How can a nanobody grip a surface built mostly of beta strands, where oily and aromatic side chains lie among charged and hydrogen-bonding groups? Burying the nonpolar parts is favorable, but each polar group taken out of water needs a new partner. The site belongs to pyrimidine/purine nucleoside phosphorylase. Every structure here is a computed model of target and binder, and every binding outcome is a prediction rather than a measurement.

Target: MSEFSGVTVVREANIYFNGAVASHTVLFPDGSKKTLGIMQPGEYTFSTGAAELMEILSGELDLQLAGETGWRRIGGGQSFEVPANSSFTMKVQTVSDYCCSFLS

Starting nanobody: QLQLVESGGGLVQAGGSLRLSCTASGSLFSMGWFRQGPGKEREFVAVINLLDGSTNYVDSVKGRFTISRDNAKNTLYLQMNSLKSEDTAVYYCAARRSDDAMAEQYWGKGTRVTVSS

Here is the predicted structure of the unmutated complex.
Amino acid sequence: MSEFSGVTVVREANIYFNGAVASHTVLFPDGSKKTLGIMQPGEYTFSTGAAELMEILSGELDLQLAGETGWRRIGGGQSFEVPANSSFTMKVQTVSDYCCSFLS
Amino acid sequence: QLQLVESGGGLVQAGGSLRLSCTASGSLFSMGWFRQGPGKEREFVAVINLLDGSTNYVDSVKGRFTISRDNAKNTLYLQMNSLKSEDTAVYYCAARRSDDAMAEQYWGKGTRVTVSS
Repeated sequence: MSEFSGVTVVREANIYFNGAVASHTVLFPDGSKKTLGIMQPGEYTFSTGAAELMEILSGELDLQLAGETGWRRIGGGQSFEVPANSSFTMKVQTVSDYCCSFLS
Repeated sequence: QLQLVESGGGLVQAGGSLRLSCTASGSLFSMGWFRQGPGKEREFVAVINLLDGSTNYVDSVKGRFTISRDNAKNTLYLQMNSLKSEDTAVYYCAARRSDDAMAEQYWGKGTRVTVSS
């Protein structure tokens, strides 16, 4: 079991894809932030600004980064990075729980 | 309400050029272009970050395509030079309203580009 202590949680949820993806922003004392969220099964394609770390806490998905021709299976306890100014697609197979961070 | 309207597609000979346009309304964080060729999945082409102007491209178009924006007209462009038959696709304008990694991506309806040999 993992937890964040001594943080501020932004009360308004982030709601995307008509509720299929939802998260809360968590603000840390050092000025950094993460989002904790749930995503339903579905296919999601994003362009990125800053580089990101996606930690999948539970669930199963297939991942493709920009320029790749194949798909990688990602499950609970695994993570992946997405480059800045790029894109990725997830084919989410089961309800999935994630923590997303920005990389500097 | 965010609307993305593409234009500029058409038929062009290999080696030729086209410029695609996308007009957007509202405040945006980033814009980009994706494409979907016959029998293929949608693929990333190019992106521009609207805060710092940085850009990126899929390798297959580097040196041939240039993404740019006219801030005064809130219009995104994709200049496509040295076109090849494999560039034949429906081109989609895409936009995000925030830098949240999982923020919803908005899509236009697409504009068709056909490159003939």

Numbering is sequential along each chain, with no antibody scheme. Each step makes one replacement in the binder and ranks the variant against the current lead, initially the starting nanobody.

## Step 1: E104Y

Q: Does the E104Y variant bind the target more tightly than the current lead does?

A: No, it is predicted to bind less tightly. Binder E104 lies against target Y16 and F17 and hydrogen-bonds to the F17 backbone. The tyrosine variant has no reliable pose, so its contacts are unknown, but a bulky ring may be unable to reproduce that bond. Glutamate stays.

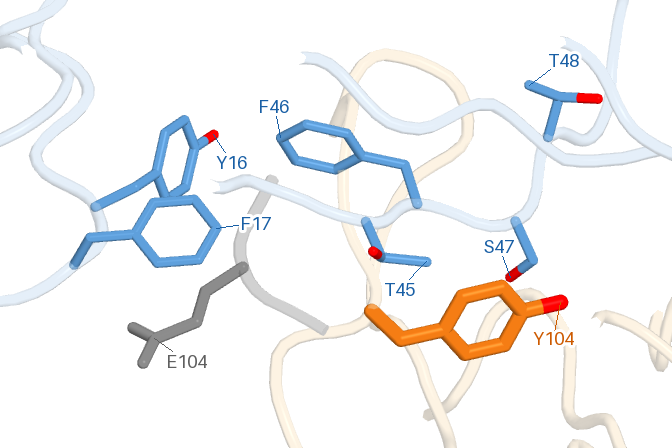
E104Y is overlaid on the earlier pose near target Y16 and F17, with the old side chain gray, the new one orange and target residues blue. Only one of the repeated predictions is pictured each time, with dashes for its possible hydrogen bonds; only those that persist from model to model count as bonds in the text.

## Step 2: A103G

Q: What's the binding outcome of A103G?

A: A predicted reduction, so alanine stays. The methyl group of binder A103 rests on target Y16, while the glycine variant cannot be placed with confidence. Removing the methyl probably costs that contact and makes the loop more flexible.

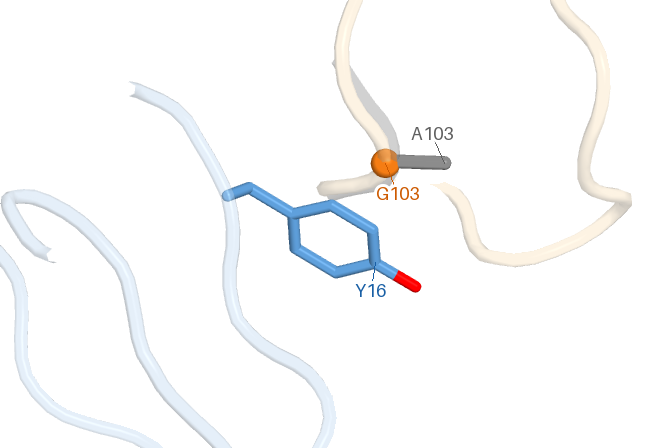
A103G is shown beside target Y16.

## Step 3: A103K

Q: After A103K, how well does this binder bind?

A: Far less well than before, the prediction says, and the lead is unchanged. No dependable pose emerges. Where alanine meets target Y16, there may be neither room for a long lysine nor a partner for its charge.

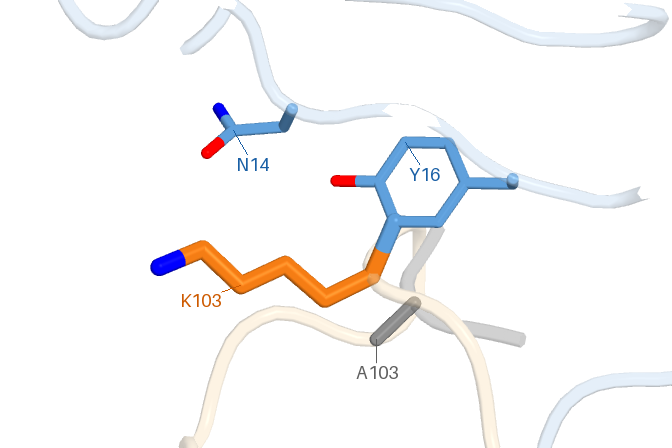
A103K is shown with target N14 and Y16.

## Step 4: Q105D

Q: Is the Q105D variant a weaker or stronger partner for the target?

A: Apparently neither, as modelled. Binder Q105 touches target F46 and hydrogen-bonds to the backbone and side chain of target S47. Aspartate preserves these interactions and also lies against S47. Elsewhere, binder F34 and F44 lose touch with target T45 and A66, respectively, while binder E41 no longer sits near the like charge of target E43. These shifts may cancel out. Glutamine stays.

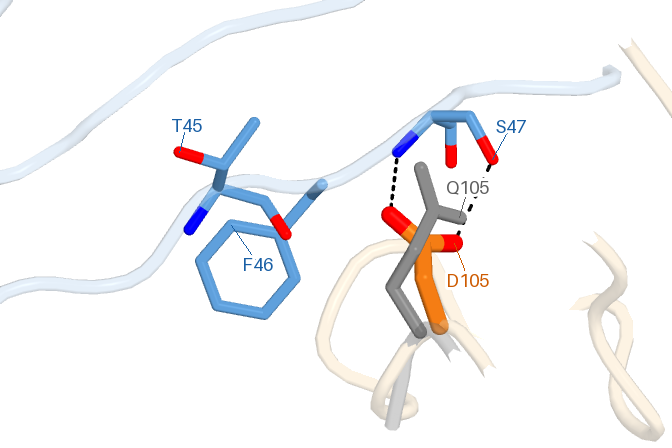
Q105D is shown with target T45, F46 and S47.

## Step 5: A101M

Q: Does the A101M variant bind more tightly than the current lead?

A: No, it is predicted to bind about as tightly, and alanine stays. Binder A101 touches target E52, and methionine also reaches target M54, F88 and C100. However, binder F44 loses target A66, and binder Q105 loses target F46 and its bond to the S47 backbone. The extra burial seems to be offset by a poorer fit elsewhere.

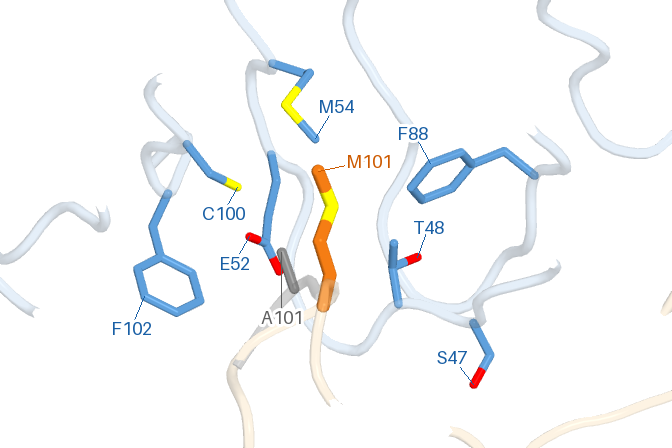
A101M is shown among target E52, M54, F88 and C100.

## Step 6: A103I

Q: What does A103I do to binding?

A: It brings a large predicted reduction and is set aside. Alanine's contact with target Y16 gives way to an uncertain pose. Isoleucine is uncharged yet fares badly, as lysine does, which suggests that size is the shared problem.

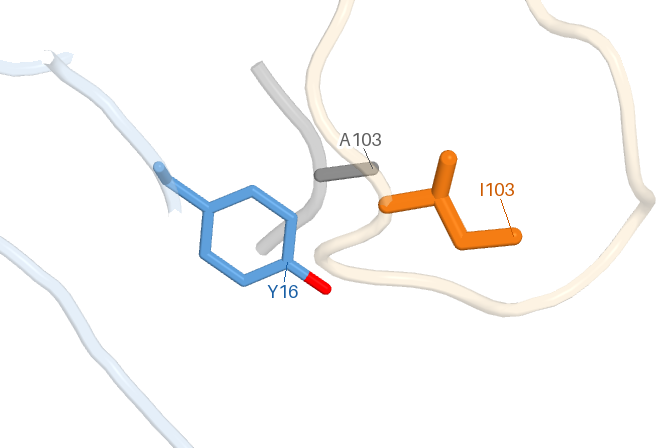
A103I is shown beside target Y16.

## Step 7: N56Q

Q: How well does the nanobody bind after N56Q?

A: Less well than before, by prediction. Binder N56 sits against target N85 and hydrogen-bonds to its backbone. Glutamine keeps the amide but adds a methylene, which may carry it past its partner, although the variant's pose is too uncertain to tell. Asparagine stays.

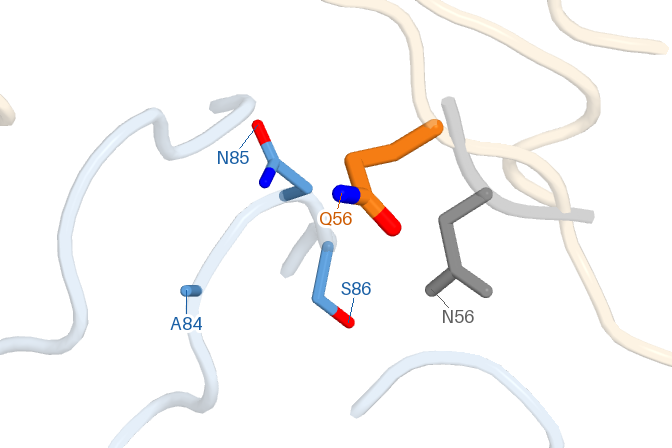
N56Q is shown with target A84, N85 and S86.

## Step 8: N56W

Q: Does N56W make a weaker or stronger partner?

A: Weaker, the model suggests, and the lead stands. Tryptophan puts a large ring in place of the amide that bonds to target N85, and no trustworthy pose results. Together with glutamine, this implies that both the length and the polarity of asparagine matter.

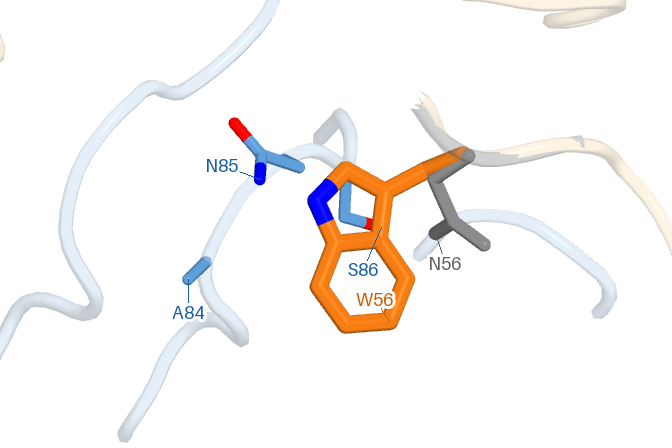
N56W is overlaid on the earlier pose beside target A84, N85 and S86.

## Step 9: Q105M

Q: Does the Q105M variant hold the target more tightly than the current lead does?

A: Yes, far more tightly in the prediction, and it becomes the current lead. Methionine gives up glutamine's hydrogen bonds to target S47 and lies along target T45, F46 and S47. Binder R96 gains a bond to the S47 side chain, while binder E104 loses contact with target Y16. A flexible nonpolar chain probably covers this strand at a lower cost in shed water than glutamine or aspartate does.

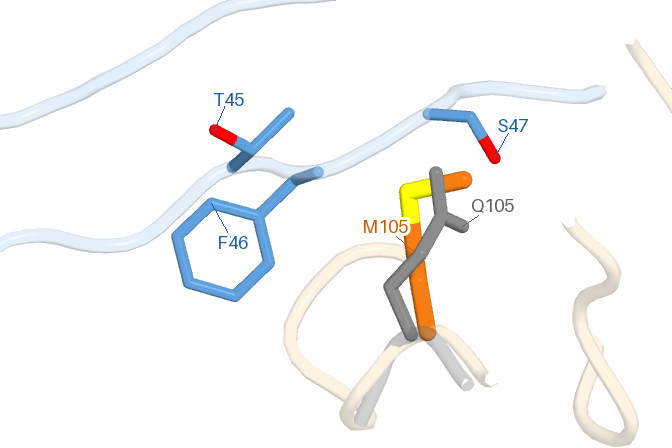
Q105M is shown with target T45, F46 and S47.

## Step 10: A103I

Q: With M105 in place, what's the binding outcome of A103I?

A: Again a large computed reduction, so alanine stays. Binder A103 still meets target Y16, and the isoleucine variant again lacks a credible pose. The change at binder position 105 appears to make no room for a branched side chain here.

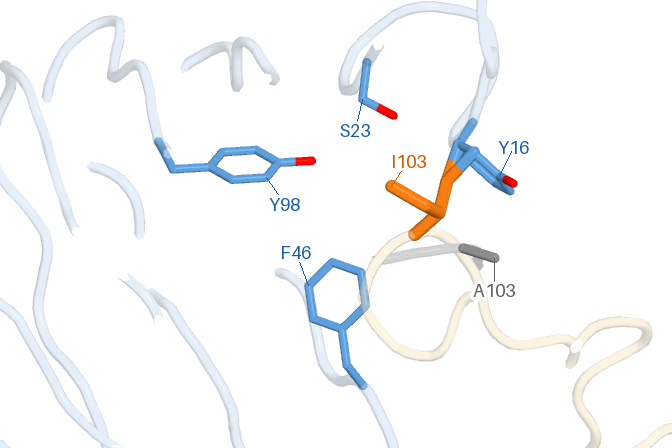
A103I is shown among target Y16, S23, F46 and Y98.

## Step 11: D99N

Q: After D99N, how well does this binder bind?

A: It is expected to bind far less well than before. In the current lead, binder D99 forms a salt bridge with target K33. Asparagine has nearly the same shape but no charge, and the variant cannot be positioned reliably. The lost charge pair is the likely cause. Aspartate stays.

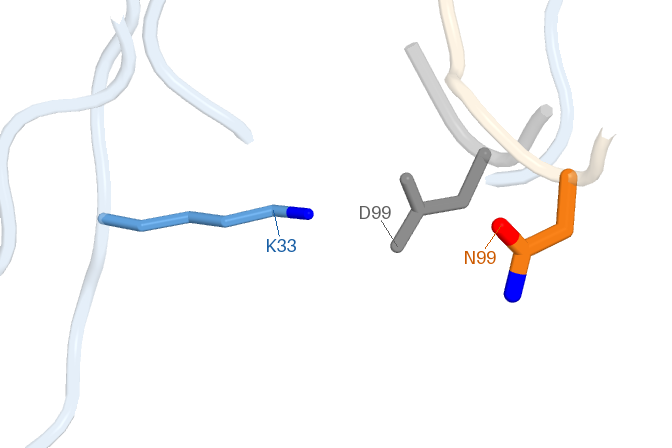
D99N is shown beside target K33.

## Step 12: M105I

Q: Is the M105I variant a weaker or stronger partner?

A: Weaker, it appears from the model, so methionine stays. Isoleucine keeps the contacts with target T45 and F46 but loses S47. Being nonpolar seems insufficient, since a shorter, branched chain covers less of the strand.

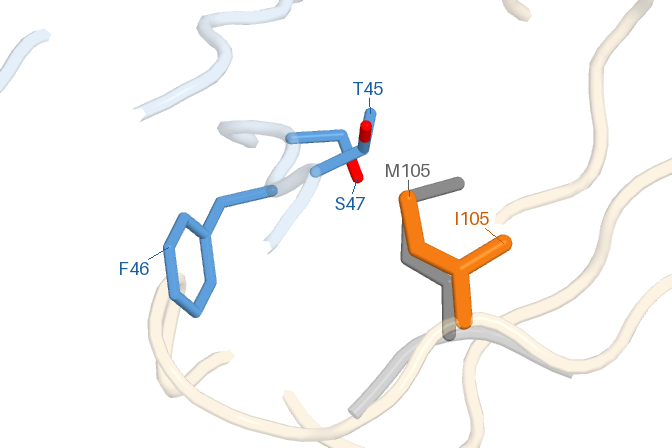
M105I is shown with target T45, F46 and S47.

## Step 13: A103G

Q: With M105 present, does the A103G variant bind more tightly than the current lead?

A: No, it is predicted to bind far less tightly, and alanine remains. The methyl that touches target Y16 is gone, and the pose is again unresolved. Since smaller and larger residues both fare worse, this position probably demands a close fit.

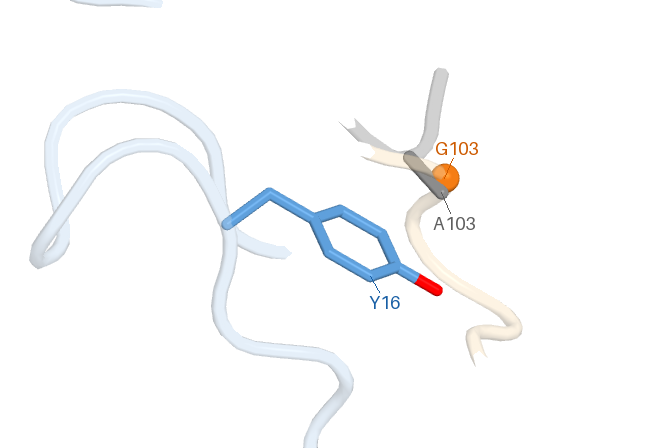
A103G is overlaid on the earlier pose beside target Y16.

## Step 14: A101F

Q: What's the binding outcome of A101F?

A: A large predicted reduction, leaving the lead unchanged. Here binder A101 only grazes target F46, S47, T48 and E52. Phenylalanine presses against target T48, E52, M54, V82, F88 and C100, so the contacts alone do not explain the loss. A rigid ring may strain the loop or shield charged E52 from water in a way that flexible methionine, tolerated in the starting design, avoids.

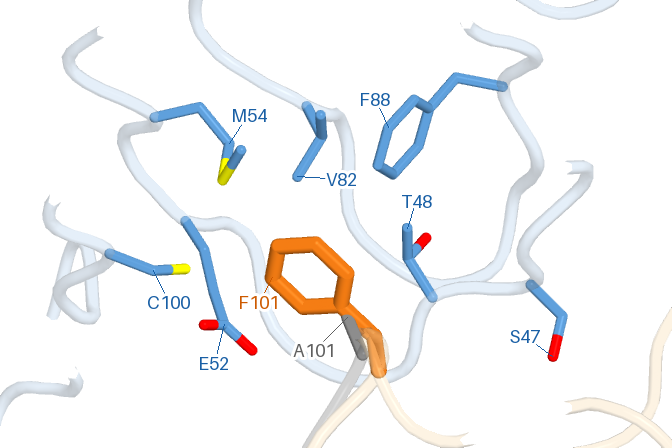
A101F is shown among target T48, E52, M54, V82, F88 and C100.

## Step 15: R96K

Q: How well does the nanobody bind after R96K?

A: Better than before, by prediction, and this variant becomes the current lead. Arginine touches target S47 and bonds to both its backbone and its side chain. Lysine keeps only the backbone bond, while binder F29 gains contact with target G49. The slimmer side chain may let neighboring parts of the binder settle closer.

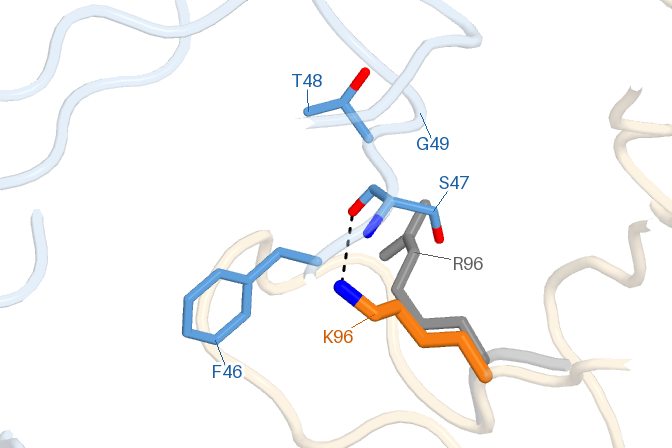
R96K is shown with target F46, S47, T48 and G49.

## Step 16: E104Y

Q: Alongside K96 and M105, does E104Y make a weaker or stronger partner?

A: Far weaker, the prediction indicates, so glutamate stays. Binder E104 touches target F17 and bonds to its backbone, whereas the tyrosine variant again has no convincing placement. Losses in both backgrounds suggest that this bond helps anchor the binder's loop.

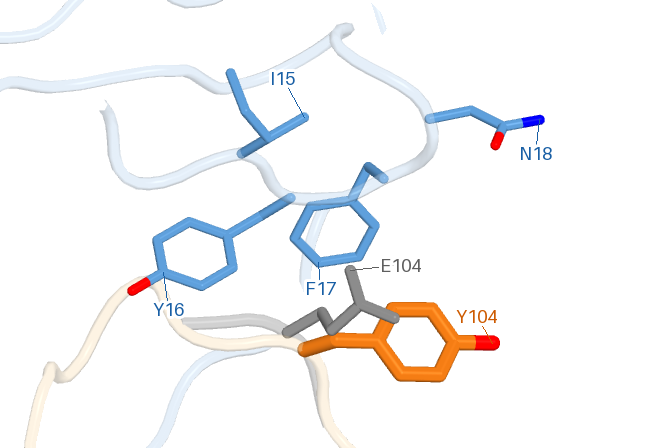
E104Y is shown with target Y16, F17 and N18.

## Step 17: V47I

Q: Does the V47I variant bind more tightly than the current lead does?

A: Yes, it is predicted to bind more tightly, and it takes over as the current lead. Both valine and isoleucine rest against target N85, so no new contact accounts for the gain. The extra carbon may simply fill the space more completely.

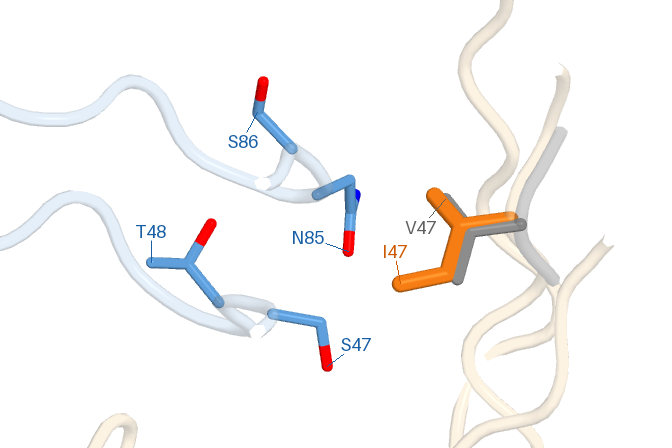
Binder replacement V47I is shown near target N85 and S86.

## Step 18: D100N

Q: What does D100N do to binding?

A: It brings a predicted reduction, so aspartate stays. Asparagine keeps the hydrogen bond from binder D100 to target Y16 but no longer nestles against that residue. Nearby, binder D99 loses target F102, binder A101 trades target E52 for C100 and F102, and binder E104 gains target Y16. Removing the charge may shift the loop into a less favorable arrangement.

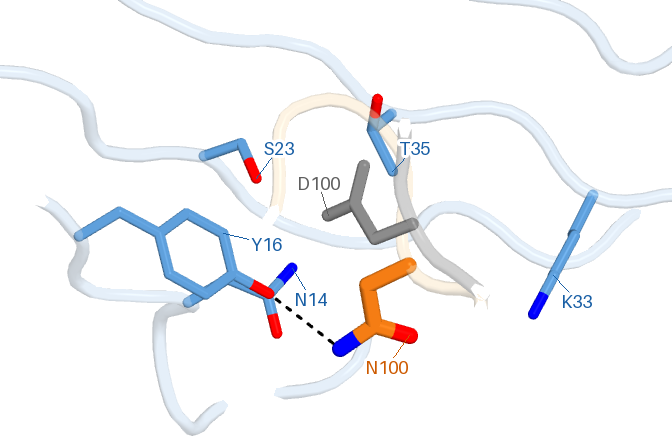
D100N is shown with target N14, Y16, S23, K33 and T35.

## The resulting design

The best design in the series carries Q105M, R96K and V47I. It is predicted to bind far better than the start, and its interface is modelled with confidence.

Final nanobody: QLQLVESGGGLVQAGGSLRLSCTASGSLFSMGWFRQGPGKEREFVAIINLLDGSTNYVDSVKGRFTISRDNAKNTLYLQMNSLKSEDTAVYYCAAKRSDDAMAEMYWGKGTRVTVSS

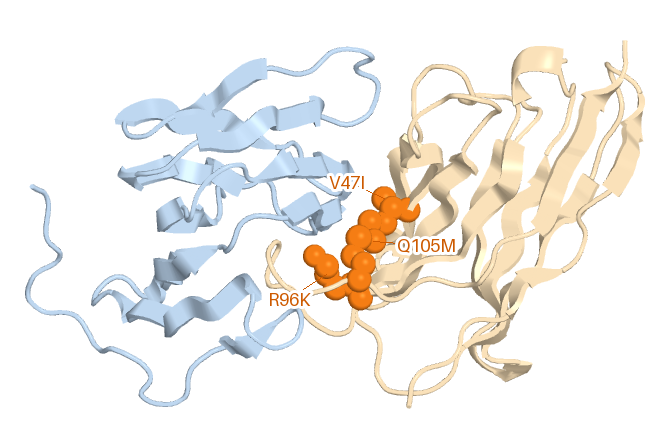
The whole final complex shows the target in pale blue and the binder in pale orange, with the side chains that differ from the start as orange spheres.

## What this target wants

The predictions favor a nonpolar center supplied by the binder's long third loop. Binder M102, never varied here, sits among target V21, M39, F46, M54, F88, M90 and Y98. At binder position 105, long, flexible methionine suits target T45 through S47 better than the polar or branched alternatives tried. Alanine is favored at binder 103, against target Y16, and is sufficient at binder 101.

Around this center, the models favor specific polar partners: binder D99 with target K33, binder D100 with target Y16, and binder E104, K96 and N56 with the backbones of target F17, S47 and N85, respectively. Isoleucine is preferred to valine at binder 47, also beside N85.

On the binder, the predictions argue against glycine or bulk at 103, large rings at 56, 101 and 104, a longer amide at 56, and neutral amides at 99 or 100. A side chain's fit appears to matter more than how many target residues it reaches.